# Side-chain changes in a minibinder against a DUF4041 protein

The target is a DUF4041 domain-containing protein, and the sequence used here may be just one domain of it.

Target sequence: MSSIEEDLLEECYFPSSIEITEEIPKGIKLEIKKIQDRQKLMIRQKSACDVNLSEPYEIFNNVEDNYIDRLCILLIRAFNCDCHIIMSKIKQINIHVLGEMIEKSFYELNGLGEFKRNLFSVSISFEYFNLKLDELVLYYNYLNPDHKIDNLIDL

Starting minibinder, 66 residues: MGFAEKYKALRRLAAYGMSPLDAWEVARELVDEVWAAGIRDPEEFLAEVLRLAREAGERHRREARR

The predicted pose of the binder on its target:
């Protein structure tokens, strides 16, 4: 994979990371950045999507590998764009609705990656989905210190 | 009602070592189960979801230990 393709992947995946405003306290901004950096790492390591092949890999070595990578890029871009729009409404829309919208996007997009004959499937991984939920909840808790959702320490 | 309780259940199950996929699926089932039981008070709903999540997490930990 060329360095140009790697640069495009990174630039296309993270439109929302630029939109965290300077108004957020530095400590919270650092925590959000850690979650966003983990997302970026998963994309670079090609673990943000799960890929299942029903045919032996050797049959489709060159073209199918590149094709599968492009499908993963498409799914991740779509999911990130959906989540960016959803998170932009955090001050106007109830957190329960926003969380369910992210979940709906996740399942609907993964439905598009499934084929009847199951030659292969691509899907957004649950780990990547969980990082988006963590990002949403962290930003919500910052904005709502009196009504925080969950504190792992209090298990 | 639903997402916050589901998210909290997810985090509790993960603390017991459950995989992200399994934890989310169990959390969804627990929230649905408590809703189907007719519990509607927000504090009671959350408490019951978290109680069931703890039981599920403890079962998971026991099964992983042999």
């Amino acid at each position: 994979m060329s360095s140009i393709e790697e640069d495009l992947l990174e630039e296309c995946y993270f439109p929302s990371s630029i939109e965290i405003t300077e108004e957020i306290p530095k400590g919270i901004k650092l925590e959000i950045k850690k979650i966003q950096d983990r997302q970026k790492l998963m994309i670079r390591q090609k673990s943000a999507c799960d890929v299942n092949l029903s045919e032996p890999y050797e049959i489709f070595n060159n073209v199918e590998d590149n094709y599968i990578d492009r499908l993963c890029i498409l799914l991740i871009r779509a999911f990130n764009c959906d989540c960016h729009i959803i998170m932009s409404k955090i001050k106007q829309i109830n957190i329960h609705v926003l969380g369910e919208m992210i979940e709906k996007s996740f399942y609907e997009l993964n439905g598009l990656g499934e084929f009847k004959r199951n030659l292969f499937s691509v899907s957004i991984s649950f780990e990547y989905f969980n990082l988006k939920l963590d990002e949403l909840v962290l930003y919500y808790n910052y904005l709502n210190p009196d009504h925080k959702i969950d504190n792992l320490i209090d298990l | 009602m639903g997402f916050a309780e589901k998210y909290k259940a997810l985090r509790r199950l993960a603390a017991y070592g459950m995989s992200p996929l399994d934890a989310w699926e169990v959390a969804r089932e627990l929230v649905d189960e408590v809703w189907a039981a007719g519990i509607r008070d927000p504090e009671e709903f959350l408490a019951e979801v978290l109680r069931l999540a703890r039981e599920a997490g403890e079962r998971h930990r026991r099964e992983a230990r042999r």

The site is a helical surface spanning target residues I95 to Y107 and F126 to V137, bordered by a loop that includes I149, D150 and L155. The binder meets it with two helices. Nothing here is measured: all structures and outcomes are computed predictions.

## The end of helix 1 and the N-terminus

When A to V at position 15 is modeled, the complex is stabilized relative to the start. The alanine, in binder helix 1, only grazes target L155, and the valine has no steady contact in this model. Elsewhere, binder G2 gains a backbone hydrogen bond to target H96, while binder R11 loses its salt bridge to D134. These contacts do not clearly explain the gain. V15 is carried forward.

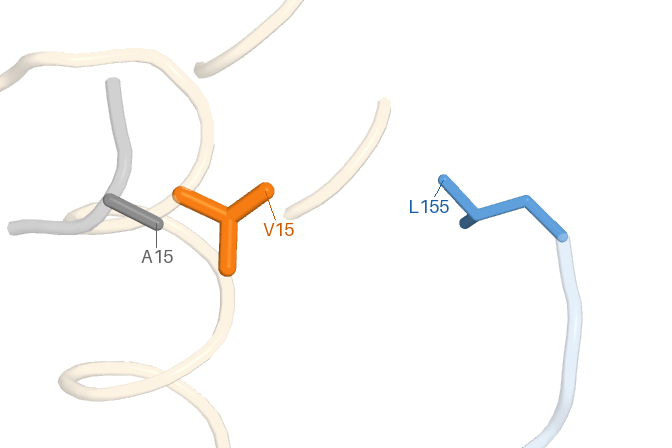
A to V at position 15 near target L155, with the old side chain gray, the new one orange and target residues blue. Each close-up shows one of several predicted models, with close polar atoms joined by dashes; the text goes by what most predictions agree on, which may be fewer bonds.

The mutant with M to P at position 1 is predicted to be far worse than the best design so far. The methionine sits in the binder's opening loop, brushing target H96 and E100. With proline, the binder cannot be placed reliably. Such light contacts hardly explain the loss, though proline's rigid ring may disturb the loop.

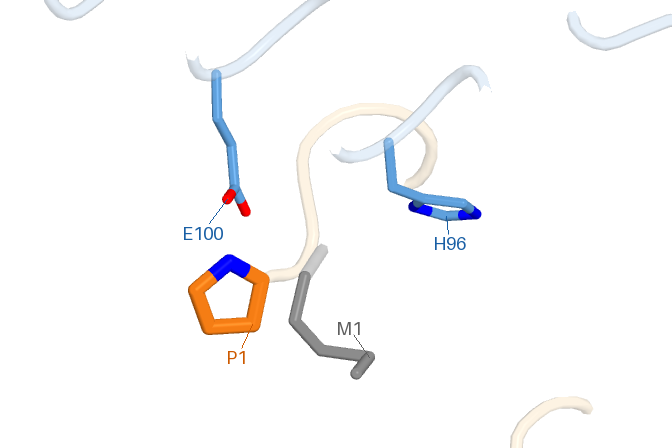
M to P at position 1, laid onto the earlier pose, with target H96 and E100.

With G to L at position 2, the binder is expected to be far looser than the best design so far. The glycine's backbone hydrogen-bonds to target H96, whereas the mutant has no dependable bound arrangement. This loop may need glycine's small size or backbone freedom to approach the target helix.

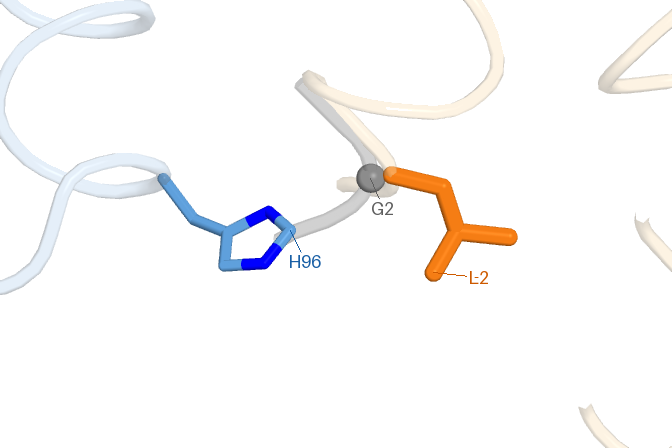
G to L at position 2 beside target H96.

Relative to the best design so far, F to A at position 3 with E to S at position 5 gives a much poorer predicted binder. In helix 1, F3 lies against target H96, G99, L133, L136 and V137, while E5 scarcely reaches H96. The mutant's placement is uncertain. Removing a ring from a largely hydrophobic patch is the likelier cause, but this pair does not separate the two mutations.

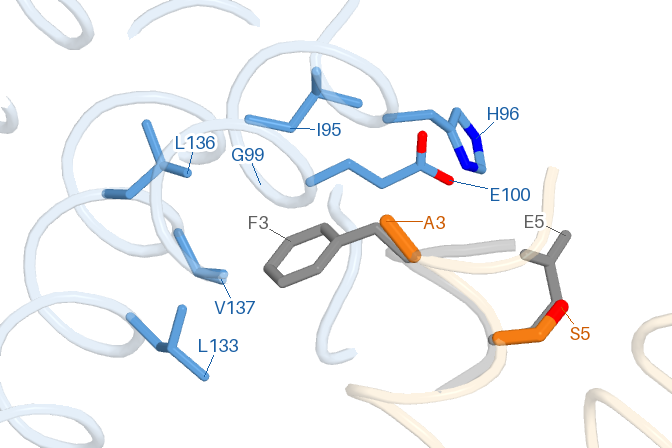
F to A at position 3 and E to S at position 5, laid onto the earlier pose, with target H96, G99, L133, L136 and V137.

## The target helix from F126 to V137

A to R at position 14 with P to A at position 20 is computed to be favorable for binding. In helix 1, A14 has no steady contact, but R14 reaches target E127 and forms a salt bridge. In helix 2, P20 rests on target F126, and A20 touches both F126 and E127. Binder L10 also settles against target N130, although G2 loses its bond to H96 and binder R28 its packing on Y107. The new charge pair and the smaller residue at 20 may both contribute. Both mutations are carried forward.

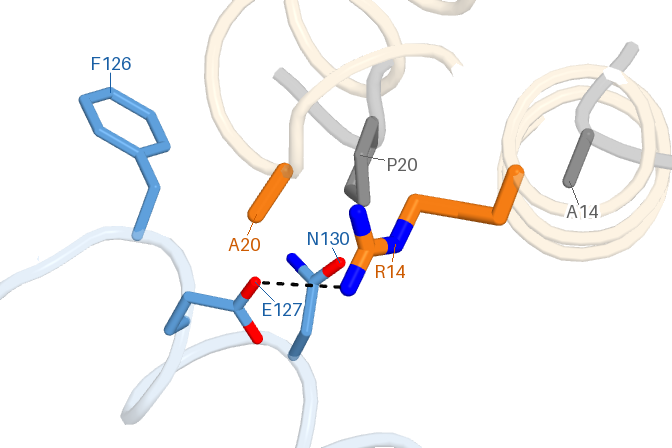
A to R at position 14 and P to A at position 20, with target F126, E127 and N130.

L to I at position 10, placed in the best design so far, shifts predicted binding sharply for the worse. The helix 1 leucine packs against target N130, which isoleucine only skims, and a new contact between binder K8 and target D150 does not compensate. Isoleucine branches closer to the backbone, which may suit both this space and the helix less well.

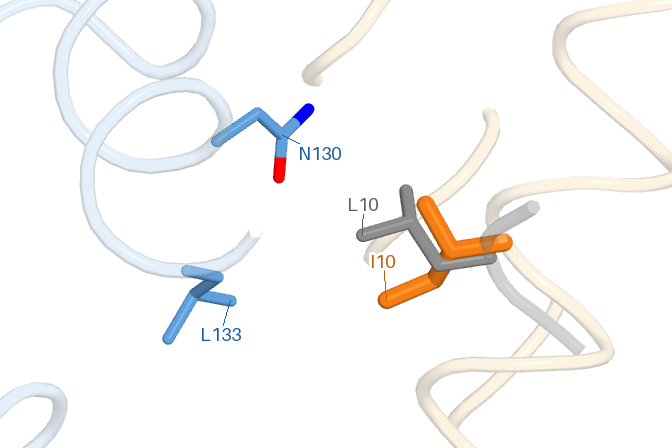
L to I at position 10, with target N130 and L133.

When R to Y at position 14 is modeled, the complex is greatly destabilized. Tyrosine cannot replace the salt bridge to target E127, and no reliable pose emerges. Earlier designs dock with alanine here, so the bulky ring probably does harm beyond the loss of charge.

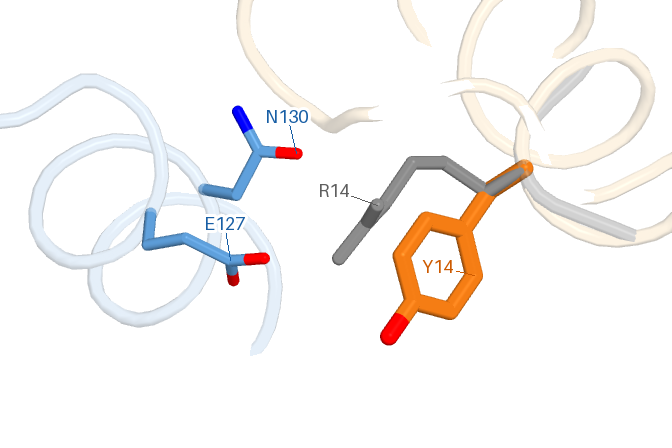
R to Y at position 14, laid onto the earlier pose, with target E127 and N130.

The mutant with Y to F at position 7 and A to S at position 20 is predicted to be far worse than the best design so far. Y7, in helix 1, lies on target L133, D134 and V137 and hydrogen-bonds to D134. Phenylalanine lacks the hydroxyl for that bond, while serine adds a polar group beside target F126. Either change could underlie the mutant's uncertain placement.

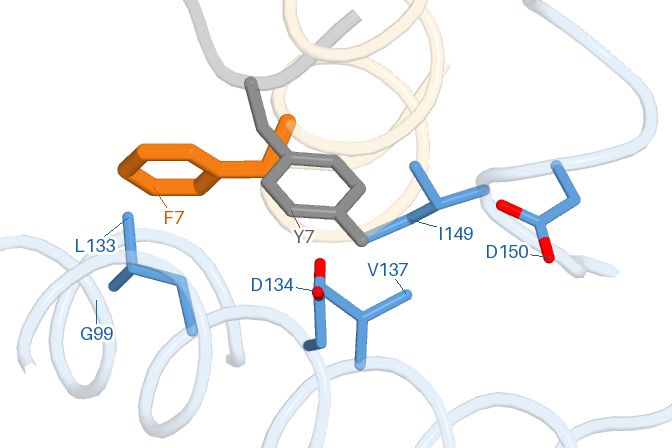
Y to F at position 7, laid onto the earlier pose, with target L133, D134, V137 and D150.

With R to K at position 12 and A to L at position 20, the binder is expected to be looser than the best design so far. R12, in helix 1, grazes target I153 and D154, and lysine holds no steady contact. L20 keeps the contacts with target F126 and E127 and adds N130, but binder L10 loses N130 and R14 loses its salt bridge. The larger side chain may be displacing its neighbors.

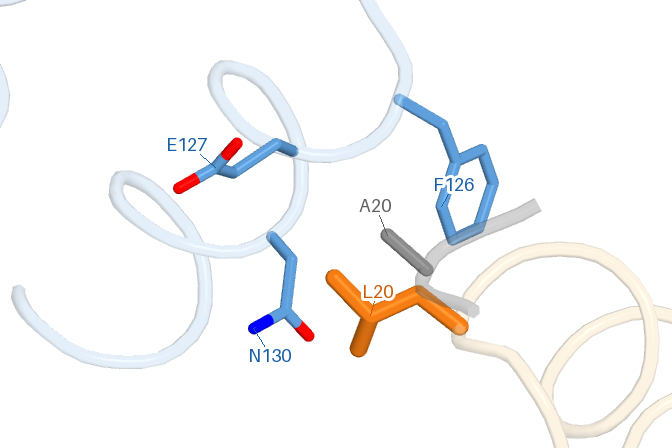
A to L at position 20, with target F126, E127 and N130.

Relative to the best design so far, K to N at position 6 with Y to T at position 7 makes a much poorer predicted binder. These helix 1 residues supply a salt bridge to target E103 and the ring that bonds to D134. Asparagine has no charge and threonine is much shorter, so both interactions are probably lost, though the pose is too uncertain to tell.

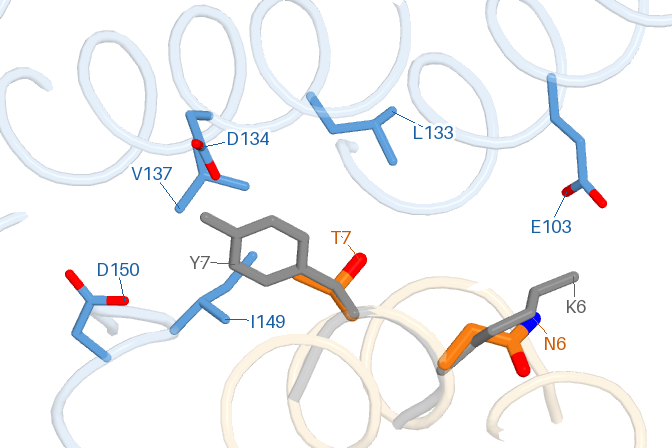
K to N at position 6 and Y to T at position 7, laid onto the earlier pose, with target E103, L133, D134 and V137.

## Binder helix 2 against target F126

L to R at position 21 has a favorable computed effect on binding. Both side chains lean on target F126, so the contacts do not explain the difference. Arginine may keep that packing through its long stem while bringing positive charge toward an acidic target. R21 is carried forward.

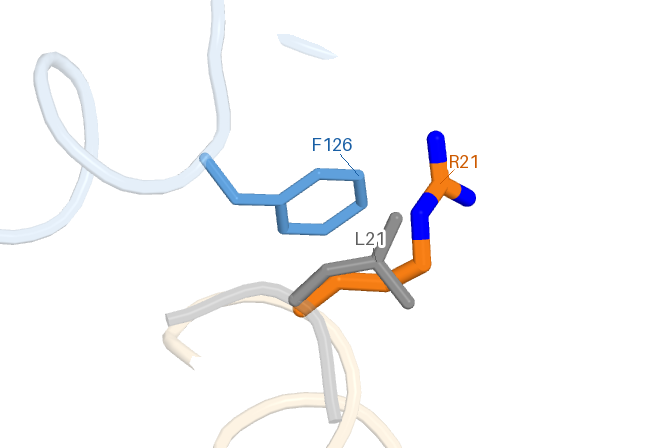
L to R at position 21 beside target F126.

A to L at position 20 with R to A at position 21, placed in the best design so far, strongly weakens predicted binding. A21 still touches target F126, and L20 again extends to N130. Binder L10 and R14 again lose their contacts with N130 and E127, and Y7 no longer packs against D134. Crowding at 20 and removal of the arginine may both matter.

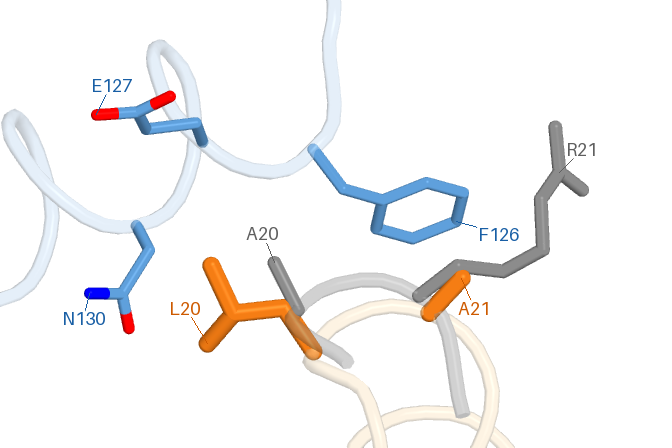
A to L at position 20 and R to A at position 21, with target F126, E127 and N130.

## Binder helix 1 and its neighbors

When F to N at position 3 is modeled, the complex is severely destabilized. The ring covers target I95, H96, G99, L133, L136 and V137, and with a small polar amide in its place the binder finds no convincing pose. This single mutation supports reading F3 as a hydrophobic anchor.

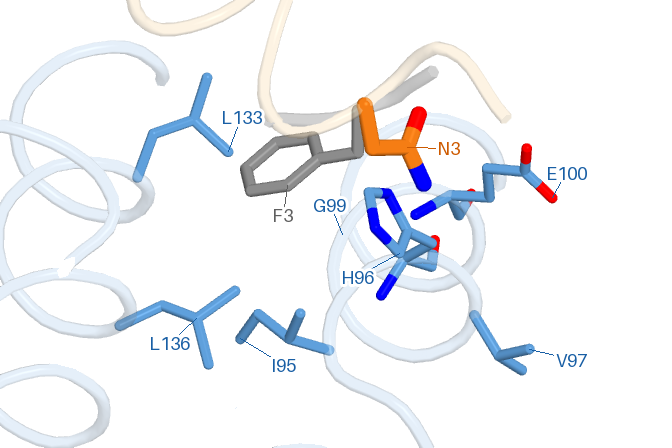
F to N at position 3, laid onto the earlier pose, with target I95, H96, G99, L133 and L136.

The mutant with R to E at position 14 and R to Q at position 21 is predicted to be worse than the best design so far. By now R14 also hydrogen-bonds to target N130. Glutamate keeps that bond but loses the salt bridge to E127, while Q21 stays on F126. Repulsion from E127 is plausible, but the two mutations' shares are unresolved.

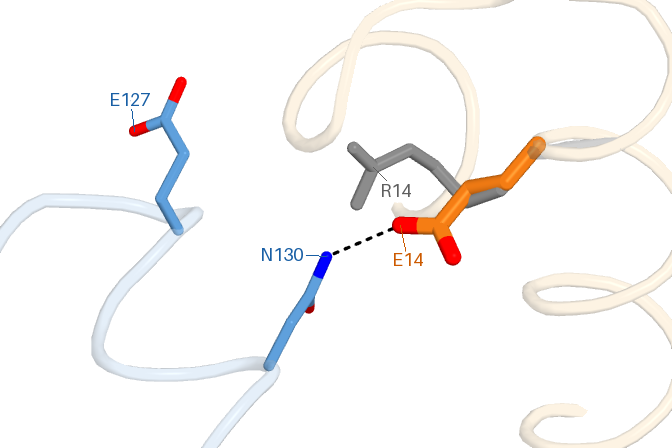
R to E at position 14, with target E127 and N130.

With K to I at position 8, the binder is expected to be about on par with the best design so far. Lysine rests on target I149 and hydrogen-bonds to its backbone, whereas isoleucine packs against I149 and D150. The added packing may offset the lost bond. K8 stays.

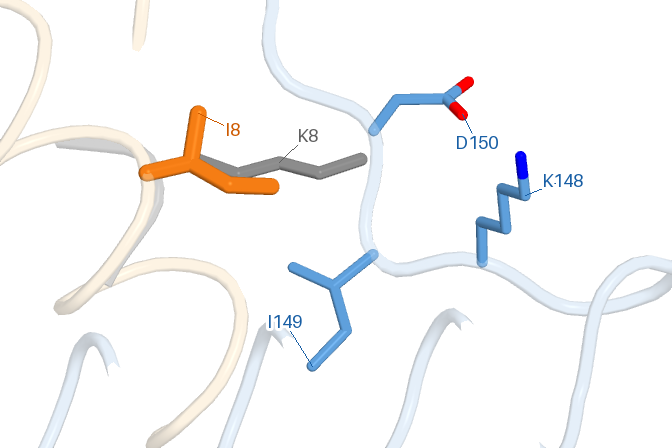
K to I at position 8, with target K148, I149 and D150.

Relative to the best design so far, M to R at position 1 with A to I at position 20 gives a poorer predicted binder. R1 turns a glancing contact with target E100 into a backbone hydrogen bond. I20 reaches target N130, while binder L10 loses that residue and R14 loses both E127 and N130. This resembles the apparent crowding by leucine, although neither larger residue is tested alone.

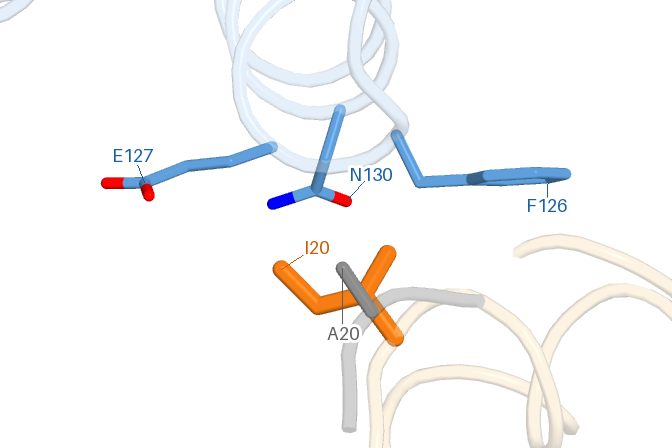
A to I at position 20, with target F126, E127 and N130.

## The whole interface

The best design overall carries V15, R14, A20 and R21. Its predicted binding is far better than that of the start, and its interface is modeled with confidence.

Final sequence: MGFAEKYKALRRLRVYGMSARDAWEVARELVDEVWAAGIRDPEEFLAEVLRLAREAGERHRREARR

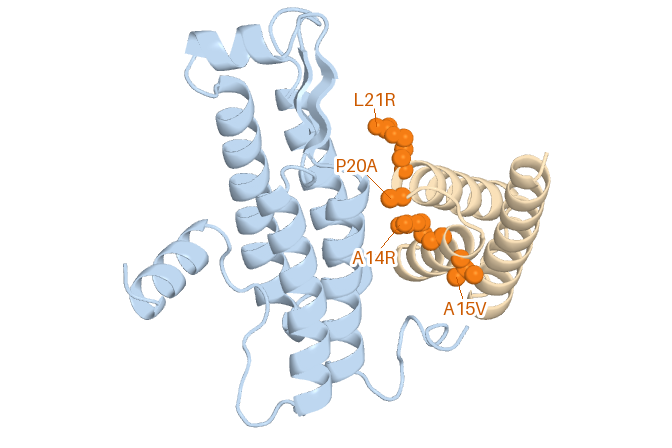
The final complex, with the target pale blue, the binder pale orange and side chains that differ from the start as orange spheres.

The predictions favor a binder with F3 on the hydrophobic patch around target L133, L136 and V137, leucine at 10 against N130, and arginine at 14 reaching E127. Tyrosine at 7, bonded to target D134, and lysine at 6, paired with E103, also appear important, though the evidence comes from double mutants. On helix 2, the models favor a small alanine at 20 and arginine at 21 beside target F126. Binder W24 lies on target F126, F129 and L133, while R28 and R11 pair with E103 and D150, but none of these three is varied.

Binder position 8 accepts lysine or isoleucine, and valine is preferred to alanine at 15, where it touches target L155 in the final model. The predictions argue against proline at 1, leucine at 2, a small or polar residue at 3, isoleucine at 10, tyrosine at 14 and, probably, added bulk at 20.